The starting design is a nanobody that lies against a thioesterase from Chloroflexota, touching it with all three CDR loops. No binding experiment stands behind what follows: the structures and the outcomes alike are computed.

Target sequence: MTQMLELNQITQLPRFHRINIPQEYLDVMGHMNIRHYMGIFDDAAWDFFASFGMTQAYYDDTSGGAFALEQHICYLAEVHVGETVAIYTRVIGRSAKRIHFIHFMINETTGKLAATLEVLGSHVNREIRRTSPFPPGIAAQIDQILAEQDQLGWDAPICGVLKP

Starting nanobody: EVQLQASGGGLVQAGGSLRLSCAASRSDHALVIMGWYRQAPGKQRELVASINIYGIAEYPDSVKGRFAISRDNAENTVYLQMNSLKPEDTAVYYCNTQRFRNGEFWGQGTQVTVSS

Modelled complex:
């Protein structure tokens, strides 16, 4: 992690998930087990994809879907049972078949950025089990989100290796 | 569980305007898509406007150019500005919200009556 972001920059983004950390997430080290970070991010991702058209109806009515190709996760601060975290998401870019985005986990209880998850994902055709282009309507929505988020005035802290 | 409270309906003369509001209770999950639907007597409920969390709106041709949907994510509230109202816009207007899982949630509706 090479840049400090302020929380008020991150909270300009849409919030896709919020959870109070339950007791069962505790590990032997006395904080949230790393496996649960990914679960929380995954919960946010479903609503993130729905926000530009990949809703439950999309999955039910078409053969379209998505899966992750590559991810880069940073653990920046511990999270403890009883603390509340929220996930904010920024779109970074896309190609015909792929979307590049980053999730931010904000610990609302401590006021810290707890983790980030940078994702390279791909649209898929579930019937033939192959990657496929985003439908034009979905692609247009992603492009509009990109244009709006490019106006935020700060750079996403990407690793530099994930390419759409 | 999301609870939705719609308001702003009423009686208005043709050519007039109304603004509907719908406040959603706090939710730990995103209100991914919020929308307004309407149902006139003897007709099926129909979409009037939808808006996603980014503010991207969609409208059917019957209201395009006359109605404008907006949302305030900080207040969990969606609005419908209805201009150039016609008697055929008379209906009960319902707000809803959708997320990926656990379906939709609906408000109780508010009556809009447009007199000629």
């Amino acid at each position: 992690m090479t840049q400090m972001l302020e929380l008020n920059q991150i909270t300009q983004l849409p919030r896709f998930h919020r959870i109070n950390i339950p007791q069962e997430y505790l590990d032997v080290m006395g904080h949230m087990n790393i496996r649960h970070y990914m679960g929380i991010f995954d919960d946010a991702a479903w609503d993130f994809f729905a926000s530009f058209g990949m809703t439950q109806a999309y999955y039910d009515d078409t053969s379209g879907g998505a899966f992750a190709l590559e991810q880069h996760i940073c653990y920046l601060a511990e999270v403890h049972v009883g603390e509340t975290v929220a996930i904010y998401t920024r779109v970074i870019g896309r190609s015909a078949k792929r979307i590049h985005f980053i999730h931010f986990m904000i610990n609302e209880t401590t006021g810290k950025l707890a983790a980030t998850l940078e994702v390279l994902g791909s649209h898929v055709n579930r019937e033939i089990r192959r990657t496929s282009p985003f439908p034009p309507g979905i692609a247009a929505q992603i492009d509009q989100i990109l244009a709006e988020q490019d106006q935020l005035g700060w750079d996403a802290p990407i690793c530099g290796v994930l390419k759409p | 569980e999301v609870q939705l409270q719609a308001s702003g309906g009423g009686l208005v003369q043709a050519g007039g305007s109304l603004r509907l509001s719908c406040a959603a209770s706090r939710s730990d999950h995103a209100l991914v898509i919020m929308g307004w639907y309407r149902q006139a007597p003897g007709k099926q409920r129909e979409l009037v406007a939808s808006i996603n969390i980014y503010g991207i709106a969609e409208y059917p041709d019957s209201v395009k150019g006359r109605f404008a949907i907006s949302r305030d994510n900080a207040e969990n509230t969606v609005y419908l500005q209805m201009n150039s109202l016609k008697p055929e816009d008379t209906a009960v207007y319902y707000c809803n919200t959708q997320r990926f899982r656990n379906g939709e949630f609906w408000g109780q509706g508010t009556q809009v009556t447009v007199s000629s």

Residues are numbered sequentially along each chain, not by an antibody scheme. In CDR1, the binder's D28 forms a salt bridge with target R18, while the binder's V32 rests on a target helix at D47, A50 and S51. In CDR2, I53 and Y54 cover target P14 and F16, and Y54 also reaches target S51 and I145. In CDR3, R99 pairs with target D47, and F100 lies across target W46, A50, T55, Q56 and Y59.

Each trial makes one or more substitutions in the running best and is judged against it. At first, that is the starting design.

## Trial 1: Y54L

Y54L, in CDR2, is predicted to be very harmful. The tyrosine packs against target P14, F16, S51 and I145, whereas the leucine variant cannot be placed on the target with confidence. Leucine is hydrophobic but shorter and lacks the flat ring and hydroxyl, so greasiness alone seems insufficient here.

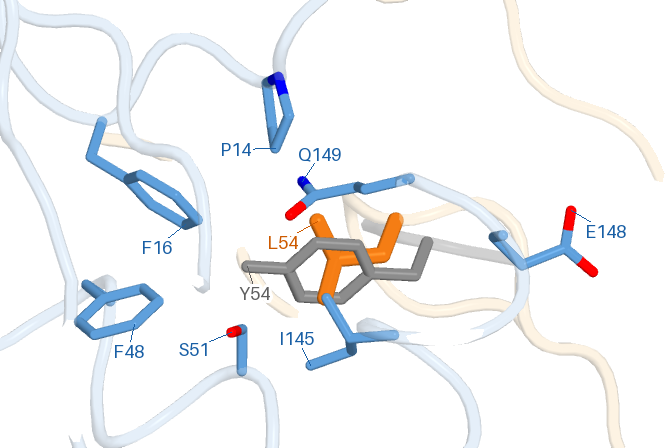
Y54L near target P14, F16, S51 and I145, with the old side chain gray, the new one orange and target residues blue. Dashes in these pictures mark polar contacts in a single prediction; the text follows the consensus of the predictions, so the two can differ.

## Trial 2: D28N

The CDR1 substitution D28N is predicted to be harmless, with no clear gain. Asparagine keeps the packing and backbone hydrogen bond with target R18, and replaces the salt bridge with a neutral hydrogen bond. The charge appears dispensable. The starting design remains the running best.

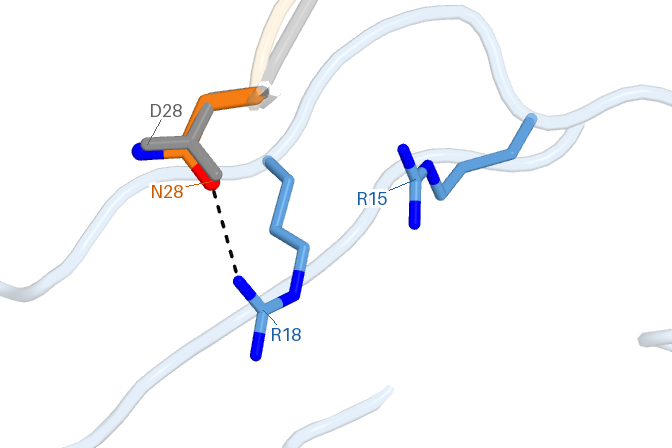
D28N beside target R15 and R18.

## Trial 3: I56N, Q98F, F100G

Together, I56N, Q98F and F100G are computed to be unfavorable. Binder position 56 trades packing on target Q141 and Q144 for hydrogen bonds to Q144 and E148, while position 98 makes no lasting contact either way. Glycine gives up the broad footprint of F100 and only grazes target A50, T55 and Q56. The salt bridge to target R18 also goes. Lost packing may explain the result, but no single substitution can be blamed.

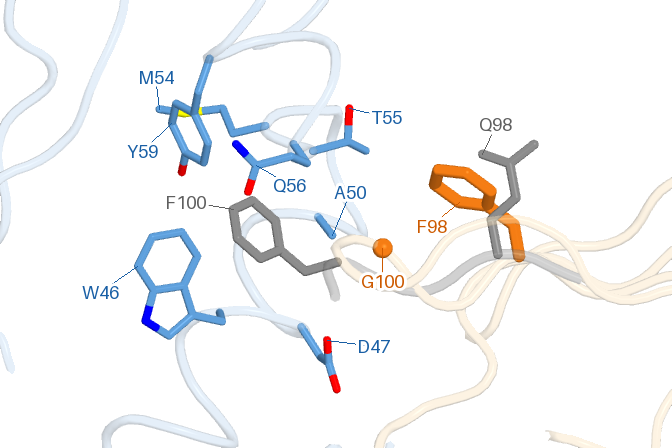
F100G and Q98F with target W46, A50, T55, Q56 and Y59.

## Trial 4: H29Y

For H29Y in CDR1, the computed effect is neutral. The histidine hydrogen-bonds to target H17, and tyrosine packs against that residue instead. One modest contact seems to be worth about as much as the other, and the substitution is not kept.

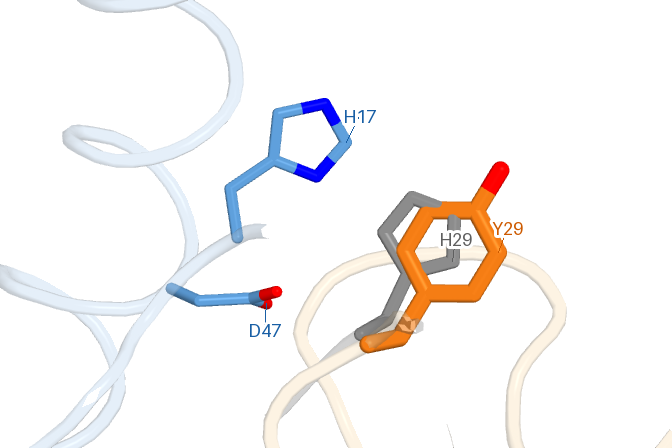
H29Y with target H17 and D47.

## Trial 5: D28N, A30P, F100G

The combination of D28N, A30P and F100G is computed to be favorable. The binder's N28 hydrogen-bonds to target R18, and P30 adds packing on target D47 to alanine's contact with F16. CDR3 loses the phenylalanine's packing, but the backbones of its residues 99, 100 and 102 now hydrogen-bond to target Q56, and its R101 gains a salt bridge with target D43.

Glycine, flexible and without a side chain, plausibly lets the loop lie closer. It does not produce these bonds in trial 3, however, so the credit belongs to the combination. All three substitutions enter the running best.

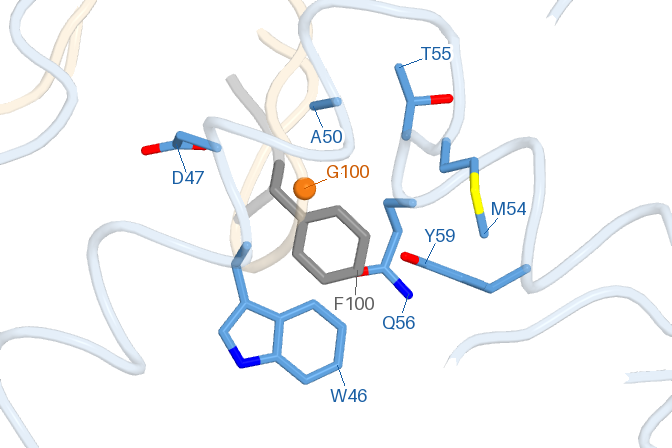
F100G with target W46, D47, T55, Q56 and Y59.

## Trial 6: I53V, Y54Q, G100R

I53V, Y54Q and G100R are predicted to be very harmful as a set. No reliable binding arrangement emerges. The set trims the CDR2 side chains that cover target P14, F16 and I145, and puts a long side chain where CDR3 bonds to target D47 and Q56. Either disturbance could be responsible.

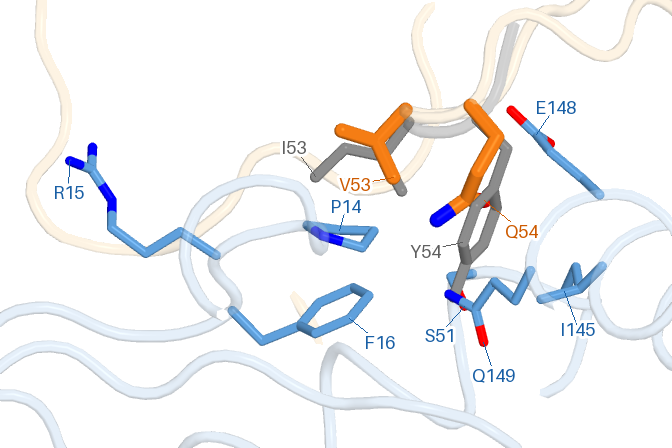
Y54Q and I53V, with the variant laid onto the earlier design's pose, near target P14, F16, S51 and I145.

## Trial 7: N52R, Y54I, R99G

With N52R, Y54I and R99G, the change is computed to be unfavorable. The binder's R52 keeps a hydrogen bond to the backbone of target S51 and adds bonds to Q141 and Q144. Its I54, however, retains only the contact with target I145, and its G99 loses the salt bridge to target D47. The new polar contacts apparently fail to cover these losses.

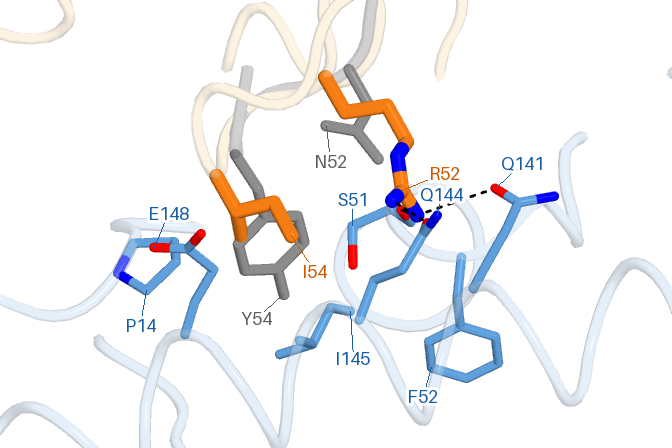
Y54I and N52R with target P14, S51, Q141, Q144 and I145.

## Trial 8: Y54R

On its own, Y54R is computed to be strongly unfavorable. The tyrosine packs on target P14, S51 and I145 and hydrogen-bonds to S51. Arginine keeps I145 but turns toward target Q144 and E148, and the binder's neighboring I53 loses its hold on target P14 and F16. This suggests that the tyrosine helps seat the rest of CDR2, a job a flexible, charged chain does poorly.

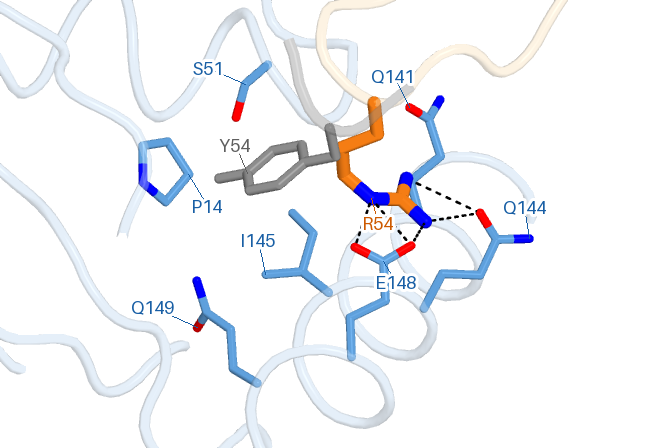
Y54R with target P14, S51, Q144, I145 and E148.

## Trial 9: V32A, N52S, R101L

V32A, N52S and R101L are jointly predicted to be harmful. The binder's smaller A32 no longer reaches target D47, and its S52 loses the hydrogen bond to the backbone of target S51. Leucine at 101 still packs on target W46 but cannot pair with D43. Each substitution removes a contact, and their shares of the cost cannot be separated.

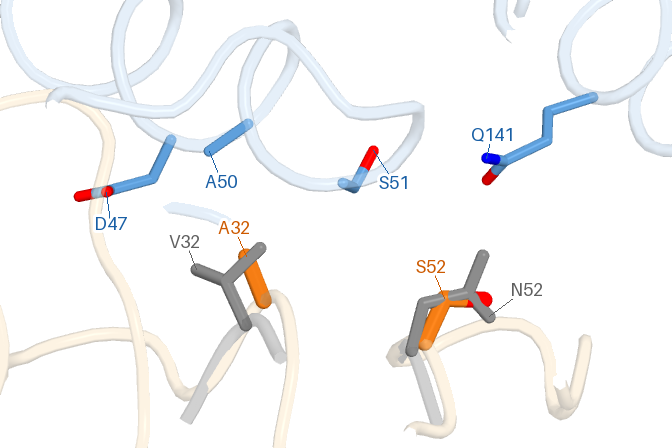
V32A and N52S with target D47, A50, S51 and Q141.

## Trial 10: N28V, P30D, I56Q, G100S

A strongly unfavorable change is computed for N28V, P30D, I56Q and G100S. Binder positions 28 and 30 let go of target R18, F16 and D47 and merely brush R15, while the new CDR2 glutamine hydrogen-bonds to target Q144. Serine at 100 engages target W46, but the backbone bonds from binder residues 99, 100 and 102 to target Q56 disappear. Even a small side chain may displace CDR3, although the CDR1 losses could matter as much.

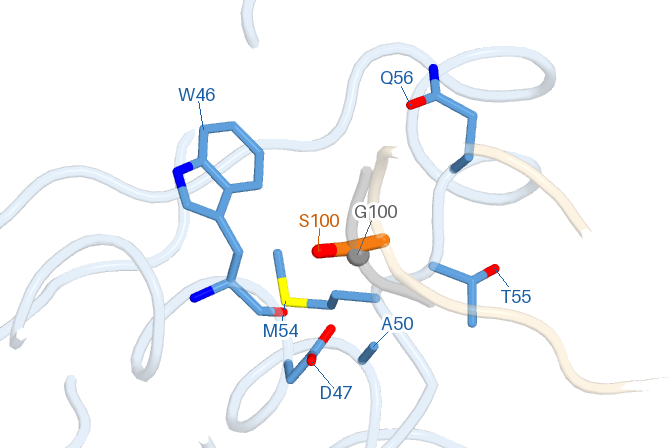
G100S with target W46, D47 and Q56.

## Trial 11: N28R, P30R, Y54R

Introducing N28R, P30R and Y54R is predicted to be very harmful. The variant has no dependable position on the target, so its contacts cannot be read. Y54R is already costly alone, and the CDR1 arginines may add repulsion near target R15 and R18.

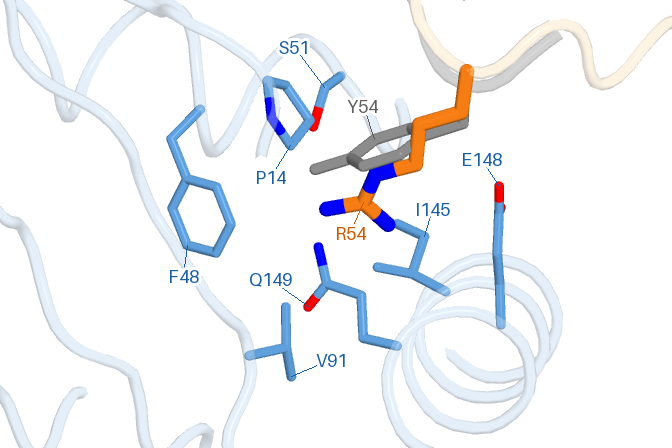
Y54R, with the variant laid onto the earlier design's pose, near target P14, S51, I145 and E148.

## Trial 12: H29A

H29A is predicted to be harmless but brings no benefit. In the running best, this CDR1 histidine has no persistent target contact, and alanine makes none either. Together with trial 4, this suggests a tolerant position. The substitution is not adopted here.

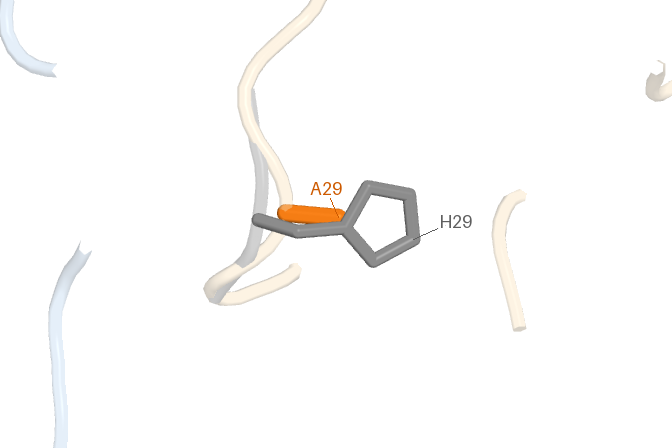
H29A, with no target residue close enough to be drawn.

## Trial 13: P30R, Y54W, Q98E, R99Y

As a group, P30R, Y54W, Q98E and R99Y are computed to be strongly unfavorable. The outgoing residues touch target P14, F16, D47, S51 and I145, and their replacements yield no trustworthy complex. Tryptophan may be too large for the tyrosine's site, but the accompanying changes prevent a firm conclusion.

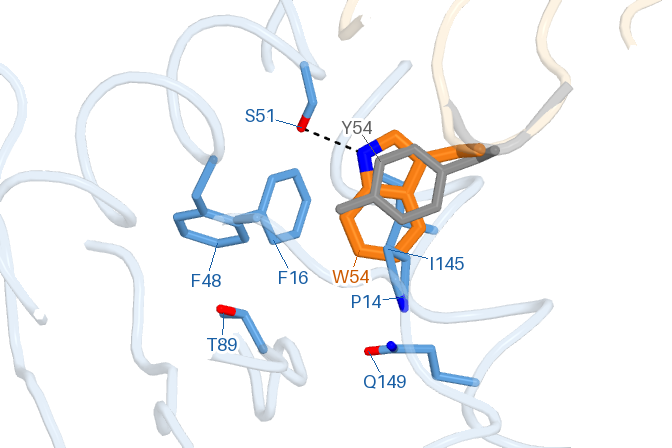
Y54W with target P14, F16, F48, S51 and I145.

## Trial 14: H29A, V32P, E58K, R99Q

H29A, V32P, E58K and R99Q together are predicted to be helpful. The binder's A29 now packs on target F16 and H17, while its P30 leaves F16 and D47 and its N28 loses the bond to R18. Proline at 32 preserves valine's packing on target D47, A50 and S51, and may stiffen CDR1. Lysine at 58 loses glutamate's hydrogen bond to target Q141. Glutamine at 99 gives up the salt bridge to target D47 but keeps the backbone bond to Q56, so that bridge appears unnecessary.

With so much lost, the contacts do not readily explain the gain. All four substitutions are carried forward.

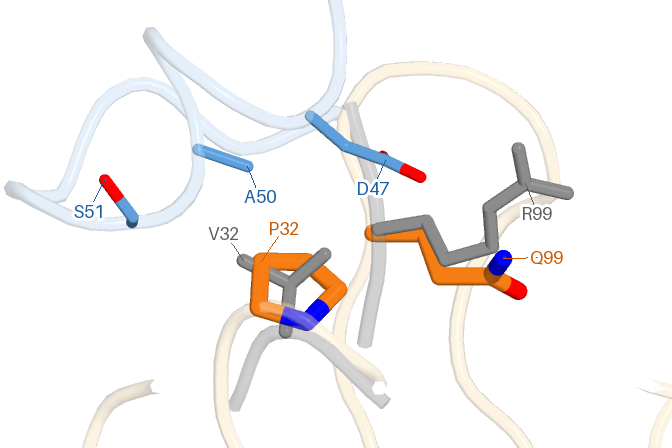
V32P and R99Q with target D47, A50 and S51.

## Trial 15: E104Q

E104Q, in CDR3, is computed to be neutral. Glutamate has no regular contact with the target, and glutamine just skims target A57. Charge seems to matter little at this edge of the interface, and the running best is unchanged.

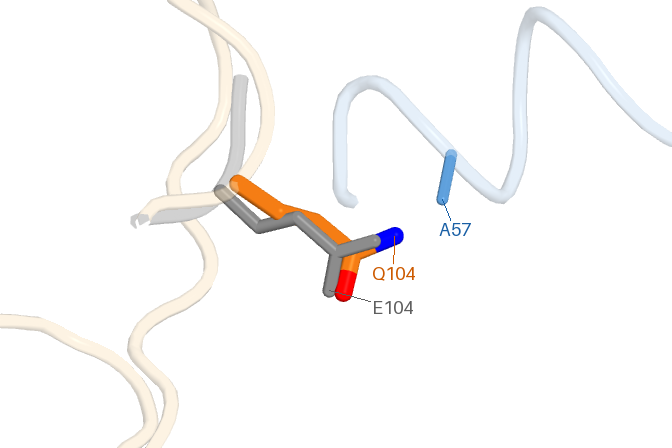
E104Q near target A57.

## Trial 16: Q98S, Q99L, G100R, R101Q

Rewriting CDR3 with Q98S, Q99L, G100R and R101Q is predicted to be very harmful. Binder positions 99 and 100 lose their backbone bonds to target Q56, and position 101 loses the salt bridge to target D43 and the packing on W46. The new arginine packs on target W46 and Y59, and the serine and glutamine find hydrogen bonds to target A57 and Q56. These contacts, and others gained in CDR1, seem a poor exchange for the loop's previous fit.

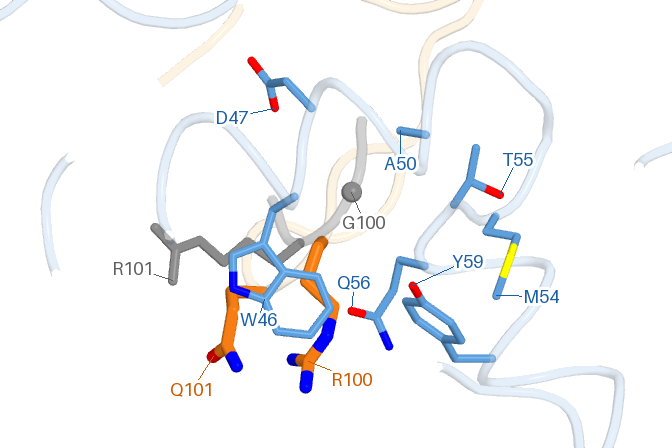
G100R and R101Q with target W46, D47, Q56 and Y59.

## Trial 17: L31W

The CDR1 substitution L31W is computed to be favorable. Neither side chain keeps contact with the target. Nearby, though, the binder's R26 gains a salt bridge with target D47, and its N28 regains a backbone hydrogen bond with target R18. The tryptophan may act indirectly by reshaping the loop, though the same contacts appear without it in trial 16. It joins the running best.

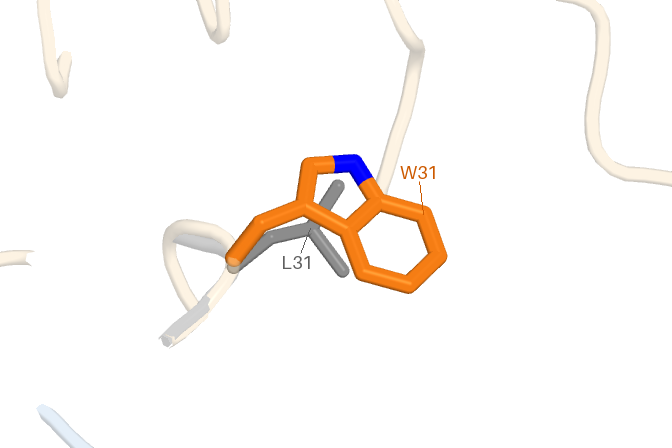
L31W, with no target residue close enough to be drawn.

## Trial 18: G100E

G100E is predicted to be very harmful. Glutamate packs on target W46 and Y59, but the glycine's backbone bond to target D47 is lost, as are the bonds from binder residues 99, 100, 102 and 103 to target Q56. This substitution isolates the position, and supports the inference that a side chain here holds the loop away from its backbone partners. Repulsion from target D47 may add to the cost. Glycine stays.

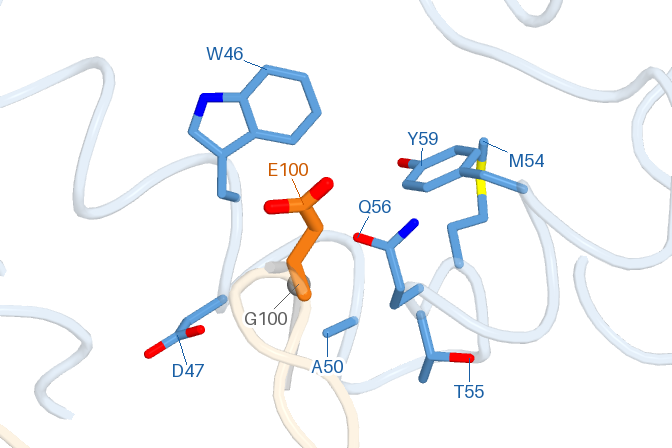
G100E with target W46, D47, Q56 and Y59.

## The resulting design and what the target wants

The best design overall comes from trial 17 and carries D28N, H29A, A30P, L31W, V32P, E58K, R99Q and F100G. It is computed to be much more favorable than the start, and its interface is predicted with confidence.

Final nanobody: EVQLQASGGGLVQAGGSLRLSCAASRSNAPWPIMGWYRQAPGKQRELVASINIYGIAKYPDSVKGRFAISRDNAENTVYLQMNSLKPEDTAVYYCNTQQGRNGEFWGQGTQVTVSS

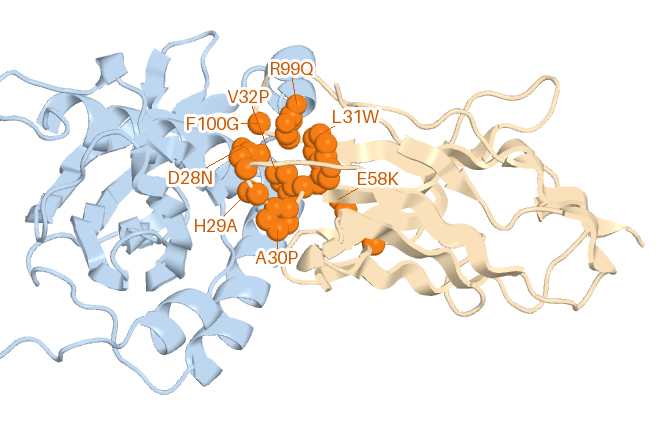
The whole final complex, with the target pale blue, the binder pale orange and the side chains that differ from the start as orange spheres.

In CDR2, the predictions favor tyrosine at 54, spanning target P14, F16, S51 and I145. Leucine and arginine each do much worse alone, and no combination that replaces the tyrosine helps. Beside it, the binder retains hydrophobic I53 on target P14 and F16, and polar N52 against target S51, though neither is tested alone.

In CDR3, they favor a backbone that hydrogen-bonds closely to target Q56, with glycine at 100. The binder's R101 complements this by packing on target W46 and pairing with D43.

In CDR1, they favor tryptophan at 31, apparently for the loop's shape, and are consistent with a compact nonpolar residue at 32, valine or proline, on target D47, A50 and S51. Binder positions 28, 29 and 104 tolerate the single substitutions tried.

The changes to avoid, on these predictions, are replacing the binder's Y54, restoring a side chain at 100 once CDR3 lies against target Q56, and giving up established packing or backbone bonds for new polar contacts at the rim.